Researcher: The site I want to understand sets a mixed chemical problem. Aromatic and greasy side chains lie beside acidic and basic ones, so a binder must cover nonpolar surface without stranding charge. The target is a zinc ribbon domain-containing protein from Ferrimicrobium acidiphilum, and the binder is a 73-residue minibinder.
Target sequence: KSKKISRLCSSWARNENQERITVHANVGGSGIKTVNAAYSSQTCPDPTCGYLHSDNRHGDMFHCRNPYWECNWQGYVDHVAAMNLKLRIEDHEINRFTPYREGKKILEERFLRRL
Starting binder sequence: MTLDEAIEAHVAIARDLFLSTGRTEAAAAVTPARLRALLAPEGDFDPNSPAGQRIIRRQIRRLMREARREEDQ

A model of the two together, with the target as the first chain:
């Protein structure tokens, strides 16, 4: 697999409102896709968890604060964001047209279904 | 932190999540009394210890699953 993800130094400046990010994806007929970055730095990237909370991130570090089981996923926030953005590439529910508030609800519902 | 304080805190977190997703009936079903009832068979334990925290987390997770199922039916 040769998907590459640009941190978008050319497309987006790093800031607090990075809800839409253009990524380079080697999939289908386009090498470029815009994805919804809403909550990507606050959502646990572990596929069996997905806990979303602002307390997961402190500065450059992410520590999953899942209060229902000991997930304990830890890593750099930029790595968490990249992992979540990869998932957004083919996310038909949370896409470039999804308002950030609806994206949050969808992420939280997905977490609730994993209880 | 006392057990009662821990119960209230976990219930508040669970209710906020249910409300955020529009699950008002599930949020209403998550109560301190129900969590306390699930914890009663565990006997006396230290809510601040790692083992006590695991007990509380297990039971609030169970309560949330029950509340979700009740609303979904």
């Amino acid at each position: 697999k040769s998907k590459k993800i640009s941190r978008l130094c050319s497309s987006w400046a790093r800031n607090e409102n990075q809800e839409r990010i253009t990524v380079h994806a080697n999939v289908g007929g386009s090498g470029i896709k815009t994805v919804n970055a809403a909550y990507s730095s606050q959502t646990c990237p572990d596929p069996t968890c997905g806990y979303l909370h602002s307390d997961n991130r402190h500065g450059d570090m992410f520590h999953c604060r899942n209060p229902y089981w000991e997930c304990n996923w830890q890593g750099y926030v930029d790595h968490v964001a990249a992992m979540n953005l990869k998932l957004r590439i083919e996310d038909h529910e949370i896409n470039r047209f999804t308002p950030y508030r609806e994206g949050k609800k969808i992420l939280e519902e997905r977490f609730l279904r994993r209880l | 932190m006392t057990l009662d304080e821990a119960i209230e805190a976990h219930v508040a977190i669970a209710r906020d999540l249910f409300l955020s997703t529009g699950r008002t009936e599930a949020a209403a079903a998550v109560t301190p009394a129900r969590l306390r009832a699930l914890l009663a068979p565990e006997g006396d334990f230290d809510p601040n210890s790692p083992a006590g925290q695991r007990i509380i987390r297990r039971q609030i997770r169970r309560l949330m699953r029950e509340a979700r199922r009740e609303e979904d039916q």
What does the starting interface look like?

Modeller: Two binder helices do most of the work. On helix 1, Leu17 sits against the target's Glu108, Phe111 and Leu112, Phe18 meets Leu112, Thr21 lies along Glu108 and Leu112, and Ser20 hydrogen-bonds to Glu108. Just beyond, Arg23 forms a salt bridge with target Glu109. On helix 4, Arg57, Ile60, Arg61, Met64 and Arg65 cover a patch made of the target's Pro67, Tyr68, Trp69 and Leu115, while Arg54 pairs with target Glu70. Nobody has measured any of this binding: the structures and the outcomes alike are computed predictions.

Researcher: I'd like to know whether Arg57→Gln, on helix 4, improves the binder's predicted affinity for the target.

Modeller: No, predicted affinity is steady, and the incumbent keeps Arg57. The arginine rests on the target's Pro67 and Tyr68. Glutamine covers the same two residues and adds a hydrogen bond to the backbone of Pro67. Perhaps the new bond offsets the lost positive charge.

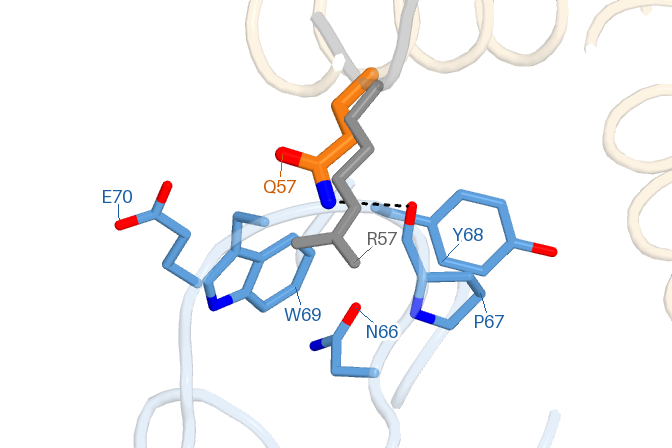
Close-up of Arg57→Gln, with the old side chain gray, the new one orange and the target's Pro67, Tyr68 and Trp69 among the residues in blue. The close-ups each come from a single predicted structure, whose polar contacts are dashed; the text follows the consensus of the predictions, so the two can differ.

Researcher: Leu17→Ile/Arg23→His/Arg61→Tyr changes helix 1, the loop after it and helix 4 together. Does this mutant help or hurt?

Modeller: It hurts, by a large predicted margin, so the incumbent stands. Leu17 had covered Glu108, Phe111 and Leu112, Arg23 had paired with Glu109, and Arg61 had lain on Tyr68, Trp69 and Leu115 while hydrogen-bonding to the backbone of Arg114. The model finds no dependable arrangement for the mutant, so no replacement contacts can be read. The three substitutions can't be separated here.

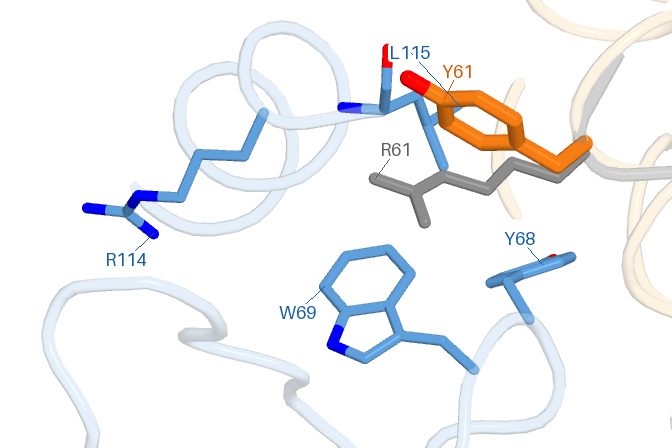
Close-up of Arg61→Tyr laid onto the earlier design's pose, near the target's Tyr68, Trp69, Arg114 and Leu115.

Researcher: Will Ile56→Val/Arg57→Gln/Arg68→Gln, all on helix 4, let the binder engage the target more strongly?

Modeller: Yes, more strongly, according to the prediction, and all three substitutions enter the incumbent. Residue 56 has no lasting target contact before or after. Gln57 covers Pro67, Tyr68 and now Trp69. Gln68 gives up arginine's hydrogen bond to the backbone of Leu112 and only skims Leu112 and Leu115. Elsewhere, Thr21 gains contact with Glu109, and Arg23 with Leu112. Since Arg57→Gln alone was neutral, it can't simply take the credit; the contacts don't show which change matters.

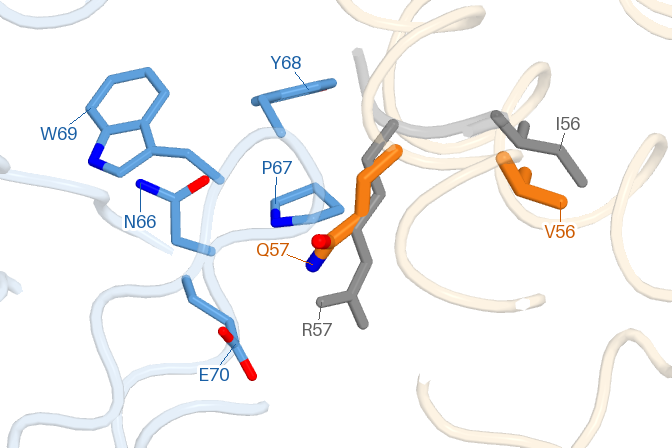
Close-up of Arg57→Gln and Ile56→Val, with the target's Pro67, Tyr68, Trp69 and Glu70.

Researcher: Is Arg61→Gly, in the middle of helix 4's contact face, favourable or unfavourable for binding?

Modeller: Unfavourable, with a large predicted loss; Arg61 stays. It had spanned the target's Tyr68, Trp69 and Leu115 and hydrogen-bonded to the backbone of Arg114. Glycine has no side chain to do either job, which probably explains why the model no longer places the binder with confidence. This time the substitution stands alone, so the loss belongs to position 61.

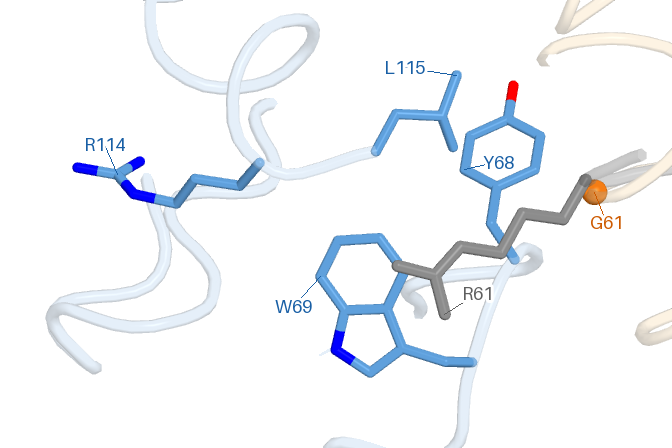
Close-up of Arg61→Gly, with the target's Tyr68, Trp69, Arg114 and Leu115.

Researcher: Is Leu17→Ala, on helix 1, likely to hurt the interaction with the target?

Modeller: Yes, it likely hurts it: the mutant is predicted to be plainly worse, and the incumbent keeps Leu17. Leucine covers Glu108, Phe111 and Leu112, whereas alanine just grazes Tyr68 and Leu112. Gln57 gains a hydrogen bond to the backbone of Pro67, but Arg23 loses Leu112, Ile60 loses Tyr68 and Arg61 loses its hydrogen bond. Alanine is probably too small to fill leucine's place.

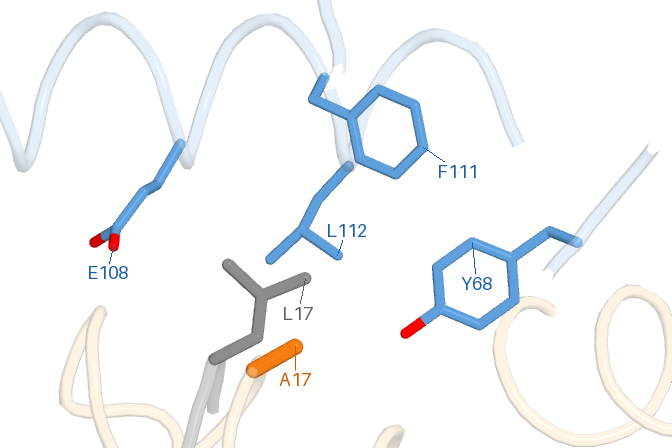
Close-up of Leu17→Ala, with the target's Tyr68, Glu108, Phe111 and Leu112.

Researcher: Next, Thr21→Asn/Gln57→Leu/Arg65→Ile, one substitution on helix 1 and two on helix 4. Does it improve predicted affinity?

Modeller: No, predicted affinity drops a long way, and the incumbent is unchanged. Thr21 had touched Glu108, Glu109 and Leu112, Gln57 had covered Pro67, Tyr68 and Trp69, and Arg65 had rested on Leu115. The mutant gives no reliable pose. Two polar or charged side chains become greasy, but the mutant can't tell us whether that, or the asparagine, does the damage.

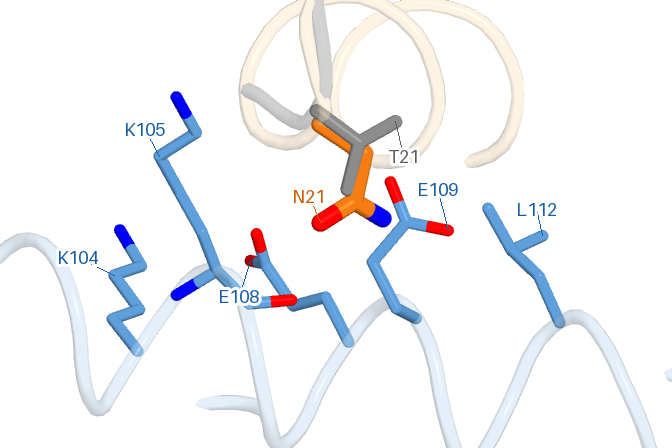
Close-up of Thr21→Asn laid onto the earlier design's pose, near the target's Lys105, Glu108, Glu109 and Leu112.

Researcher: Does Thr21→His/Arg23→Val/Arg61→Lys help or hurt? Position 61 at least keeps its positive charge.

Modeller: It hurts; the mutant is predicted to be worse, so none of the three is kept. The binder shifts to a different pose. His21 now meets the target's Leu8 rather than Glu108, Glu109 and Leu112. Val23 meets Ile5 in place of Arg23's contacts with Glu109 and Leu112. Lys61 has only slight contact with Cys9, Ser10, Trp12 and Asp78, far from arginine's former partners. Keeping a positive charge at 61 evidently didn't hold the original pose in this combination.

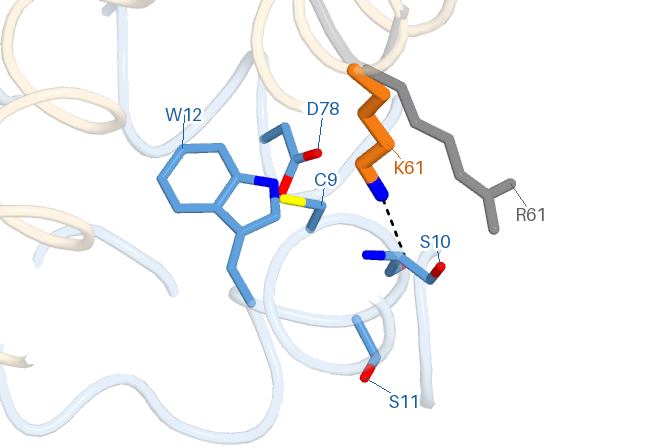
Close-up of Arg61→Lys, the old binder laid onto the new pose, with the target's Cys9, Ser10, Trp12 and Asp78.

Researcher: Will Leu17→Phe, which is larger and aromatic, let the binder engage the target more strongly?

Modeller: No, much less strongly, by prediction; Leu17 remains. Phenylalanine still meets Glu108 and Phe111 and adds Tyr51, but it loses Leu112. Arg23 loses Leu112 as well. With alanine also worse here, a likely reading is that this spot suits a side chain of about leucine's size.

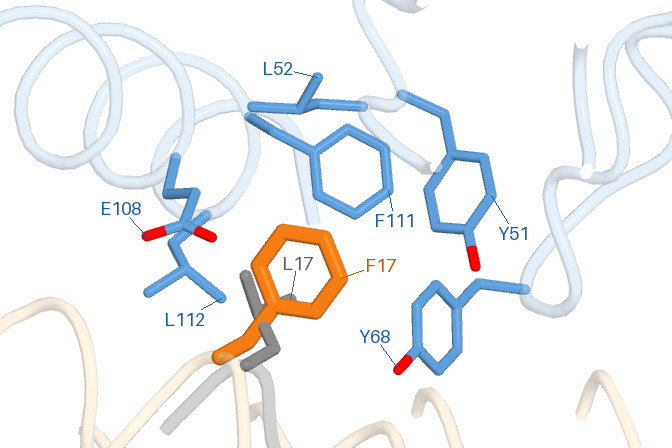
Close-up of Leu17→Phe, with the target's Tyr51, Glu108, Phe111 and Leu112.

Researcher: Is Ile60→Phe/Arg61→Pro/Met64→Ile, all on helix 4, favourable or unfavourable?

Modeller: Unfavourable, with a large predicted loss; the incumbent holds. Ile60 had rested on Tyr68, Met64 on Tyr68 and Leu115, and Arg61 on its three partners with the hydrogen bond to Arg114's backbone. The model settles on no credible pose for the mutant. Proline commonly disrupts a helix, so it may contribute, though the other two changes can't be cleared.

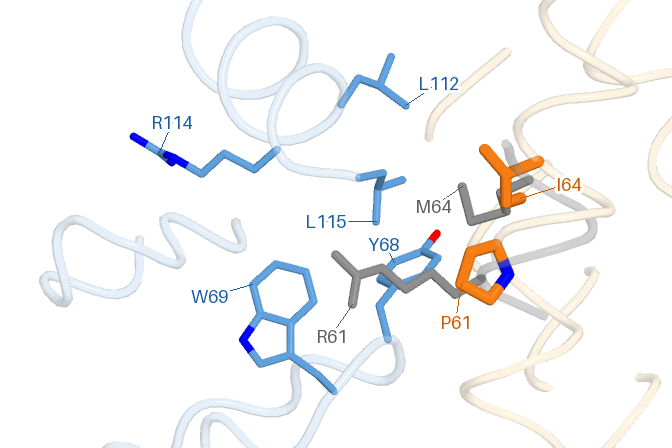
Close-up of Met64→Ile and Arg61→Pro, with the target's Tyr68, Trp69, Arg114 and Leu115.

Researcher: Is Arg61→Leu likely to hurt the interaction? It keeps some bulk but drops the charge.

Modeller: Yes, it likely hurts it, and badly; Arg61 is retained. Leucine touches only Tyr68, giving up Trp69, Leu115 and the hydrogen bond to the backbone of Arg114. Arg65 also loses Leu115. Leucine's shorter, nonpolar side chain probably can't replace arginine's combination of reach and polarity.

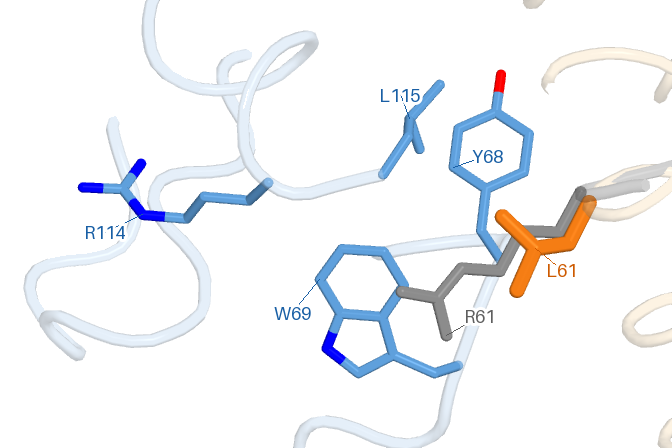
Close-up of Arg61→Leu, with the target's Tyr68, Trp69, Arg114 and Leu115.

Researcher: What about Ile60→Asp, one position earlier on helix 4: does it improve predicted affinity?

Modeller: No, predicted affinity falls sharply, so Ile60 stays. Isoleucine rests on the target's Tyr68. With aspartate the model offers no trustworthy pose. The likely reason is that a small, negatively charged side chain is a poor substitute for a greasy one against an aromatic ring.

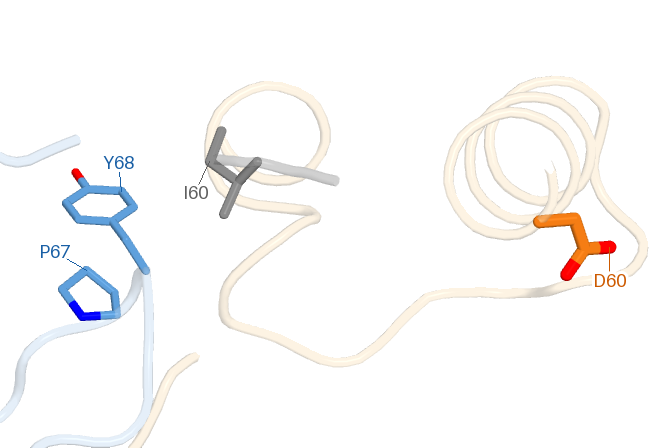
Close-up of Ile60→Asp laid onto the earlier design's pose, near the target's Pro67 and Tyr68.

Researcher: Does Arg61→Met help or hurt? Methionine is long, flexible and uncharged.

Modeller: It hurts, again by a large predicted margin, and the incumbent keeps arginine. This is an instructive comparison, because Met61 still covers Tyr68, Trp69 and Leu115. What disappears is the hydrogen bond to Arg114's backbone, along with Gln57's contact with Trp69. Nonpolar coverage alone seems insufficient at 61; arginine's polar, charged end appears to matter too.

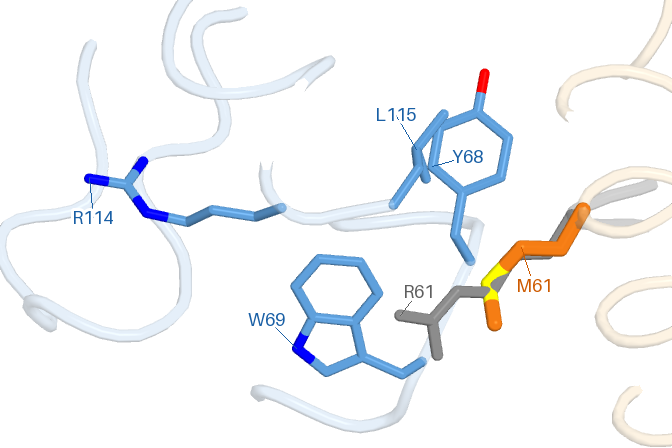
Close-up of Arg61→Met, with the target's Tyr68, Trp69, Arg114 and Leu115.

Researcher: Will Ala14→Gly/Leu17→Ile/Arg65→Leu, spread over helices 1 and 4, let the binder engage the target more strongly?

Modeller: No, far less strongly, the prediction says, and nothing is carried forward. Ala14 had made slight contact with Tyr68, Leu17 had covered Glu108, Phe111 and Leu112, and Arg65 had rested on Leu115. No convincing pose emerges for the mutant. Glycine can loosen a helix, but the loss can't be assigned to any one substitution.

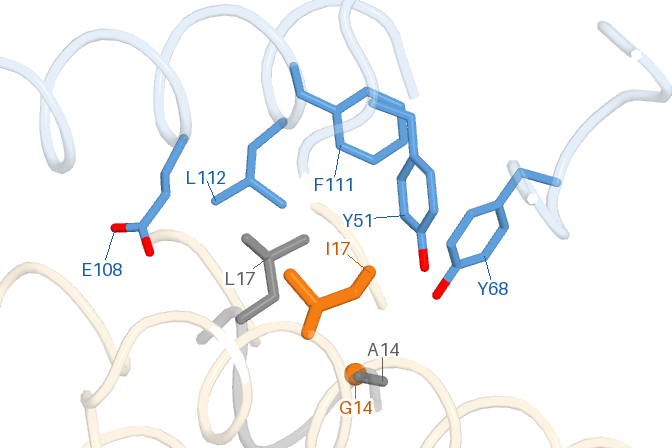
Close-up of Leu17→Ile and Ala14→Gly, with the target's Tyr68, Glu108, Phe111 and Leu112.

Researcher: Is Ala14→Arg, on helix 1, favourable or unfavourable for binding?

Modeller: Unfavourable, and the predicted loss is large; Ala14 stays. Alanine only skims Tyr68, yet with arginine there the model has no confidence in where the binder sits. A long, charged side chain is probably too much for a place that held a very small one.

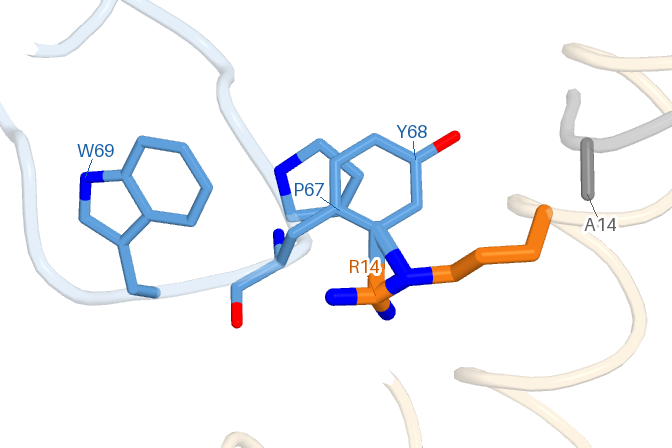
Close-up of Ala14→Arg, with the target's Pro67, Tyr68 and Trp69.

Researcher: Is Ala67→Val, towards the end of helix 4, likely to hurt the interaction?

Modeller: No, it should actually help: the mutant is predicted to be better, and Val67 joins the incumbent. Neither alanine nor valine keeps a lasting contact with the target, so the interface offers no explanation for the gain.

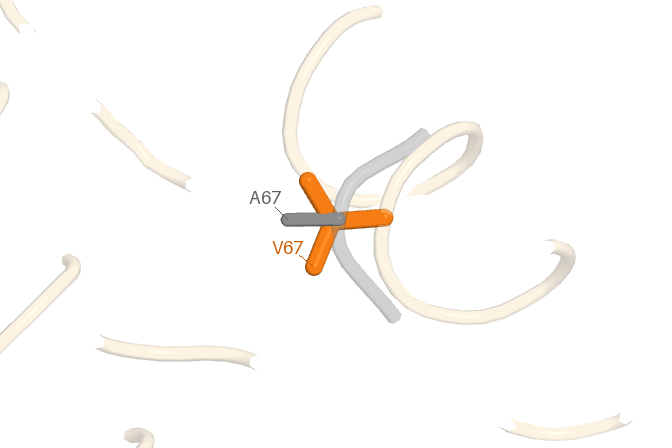
Close-up of Ala67→Val, with no target residue near enough to be drawn.

Researcher: Does Ile13→Gly/Thr21→Val/Gln57→Arg improve predicted affinity? The last of these restores the starting residue.

Modeller: Yes, predicted affinity improves, and all three are carried forward. Gly13 keeps a faint contact with Tyr68 but loses isoleucine's equally faint ones with Tyr51 and Pro67. Val21 covers the same Glu108, Glu109 and Leu112 as threonine did. Arg57 meets Pro67, Tyr68 and Trp69, where the incumbent's glutamine had only the first two. That extra coverage may help, but the three effects aren't isolated.

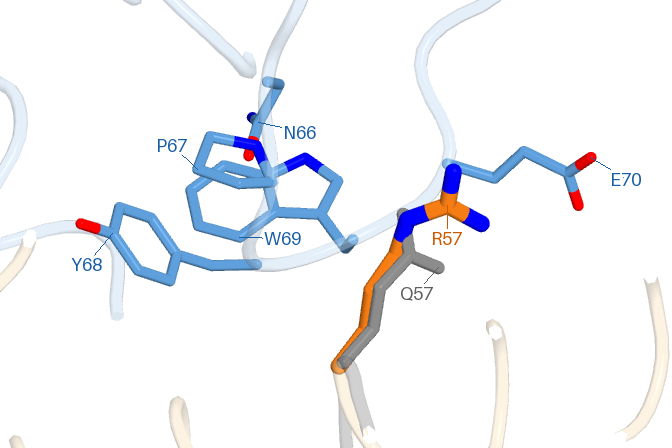
Close-up of Gln57→Arg, with the target's Pro67, Tyr68, Trp69 and Glu70.

Researcher: Does Phe18→Tyr/Arg57→Met/Met64→Gln help or hurt?

Modeller: It hurts, with a large predicted loss, leaving the incumbent as it was. Phe18 had met Leu112, Arg57 had covered Pro67, Tyr68 and Trp69, and Met64 had rested on Tyr68 and Leu115. The mutant has no dependable pose. Tyrosine and glutamine both bring polarity to greasy contacts, a possible cause, but the methionine at 57 is equally untested by itself.

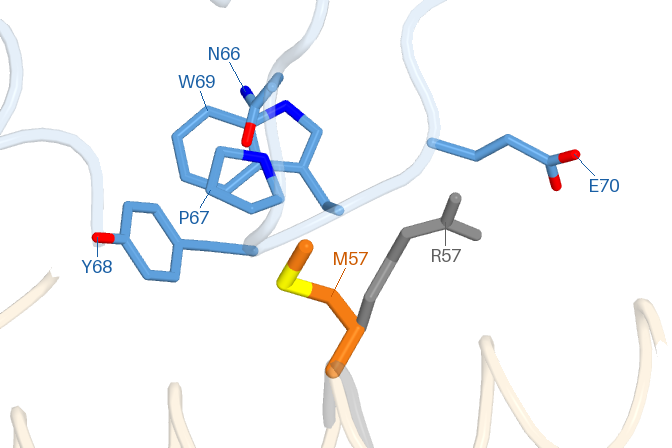
Close-up of Arg57→Met laid onto the earlier design's pose, near the target's Pro67, Tyr68, Trp69 and Glu70.

Researcher: Will Ala14→Arg/Phe18→Leu/Arg61→Tyr let the binder engage the target more strongly?

Modeller: No, it is predicted to engage far less strongly, and the incumbent stands. Ala14's slight contact with Tyr68, Phe18's with Leu112 and Arg61's broad set all lack a credible replacement, since the pose is unreliable. Ala14→Arg was severely harmful alone, so it could account for much of this; the other two remain unresolved.

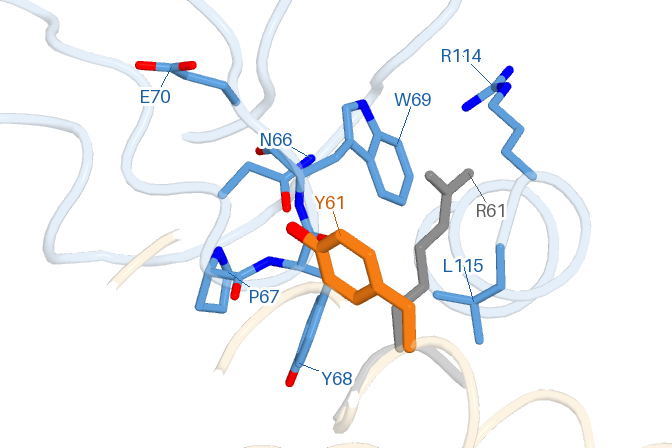
Close-up of Arg61→Tyr laid onto the earlier design's pose, near the target's Tyr68, Trp69, Arg114 and Leu115.

Researcher: Is Leu17→Tyr/Val21→Asp/Gln68→Asn favourable or unfavourable?

Modeller: Unfavourable, by a large predicted margin, so the incumbent keeps Leu17, Val21 and Gln68. Leu17 had covered Glu108, Phe111 and Leu112, Val21 had lain against Glu108, Glu109 and Leu112, and Gln68 had grazed Leu112 and Leu115. No firm pose replaces them. Aspartate near two target glutamates would place like charges together, a plausible contributor but not an isolated one.

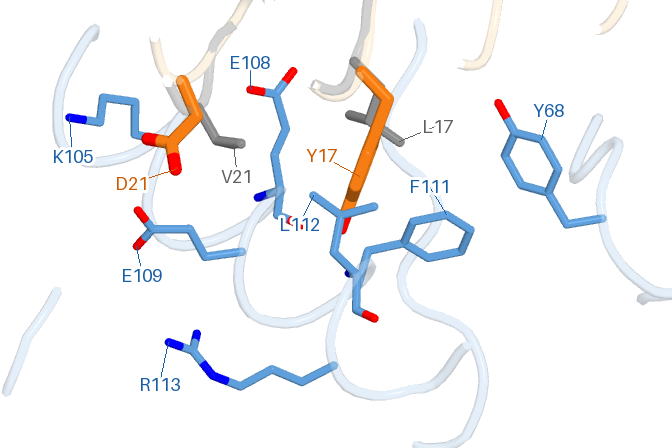
Close-up of Leu17→Tyr and Val21→Asp laid onto the earlier design's pose, near the target's Glu108, Glu109, Phe111 and Leu112.

Researcher: Which design is the overall best, then, and how does it differ from the start?

Modeller: It is the mutant that brought in Gly13, Val21 and Arg57, on top of the earlier Val56, Val67 and Gln68. Position 57 is back to its starting arginine, so five residues differ. It is predicted to bind far better than the starting design.
Final binder sequence: MTLDEAIEAHVAGARDLFLSVGRTEAAAAVTPARLRALLAPEGDFDPNSPAGQRIVRRQIRRLMREVQREEDQ

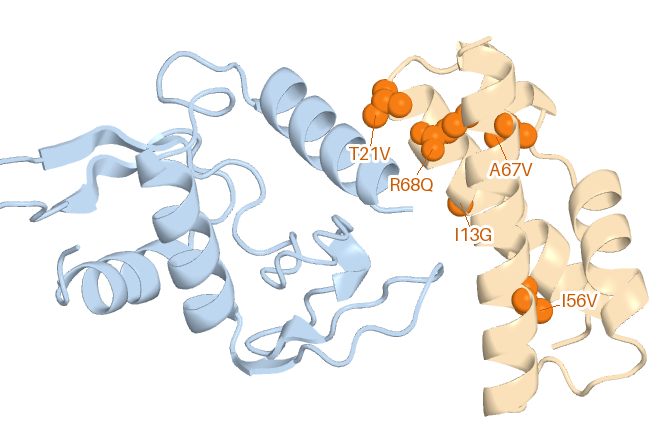
The whole final complex, target pale blue and binder pale orange, with the side chains that differ from the start as orange spheres.

Researcher: What does this target want from a binder?

Modeller: The predictions favour two helices with different duties. Helix 1 should offer leucine at 17 to Glu108, Phe111 and Leu112; alanine and phenylalanine each lose out when tested alone. Phe18 covers Leu112, and Ser20 hydrogen-bonds to Glu108. Position 21 accepts threonine or valine, while Ala14 should stay small, since arginine there is costly.

On helix 4, Arg61 is the clearest requirement. It needs length for Tyr68, Trp69 and Leu115, plus a polar end for the backbone of Arg114. Glycine, leucine and methionine all fail there singly. Ile60 should stay greasy against Tyr68, and aspartate is to be avoided. Arg57 and glutamine both work over Pro67 and Tyr68. Met64 and Arg65 complete the cover over Leu115, though their replacements were tried only in combinations, so how strictly they are needed is uncertain.

The gain from Val67 is a reminder that residues away from the interface can matter to a prediction for reasons the contacts don't reveal.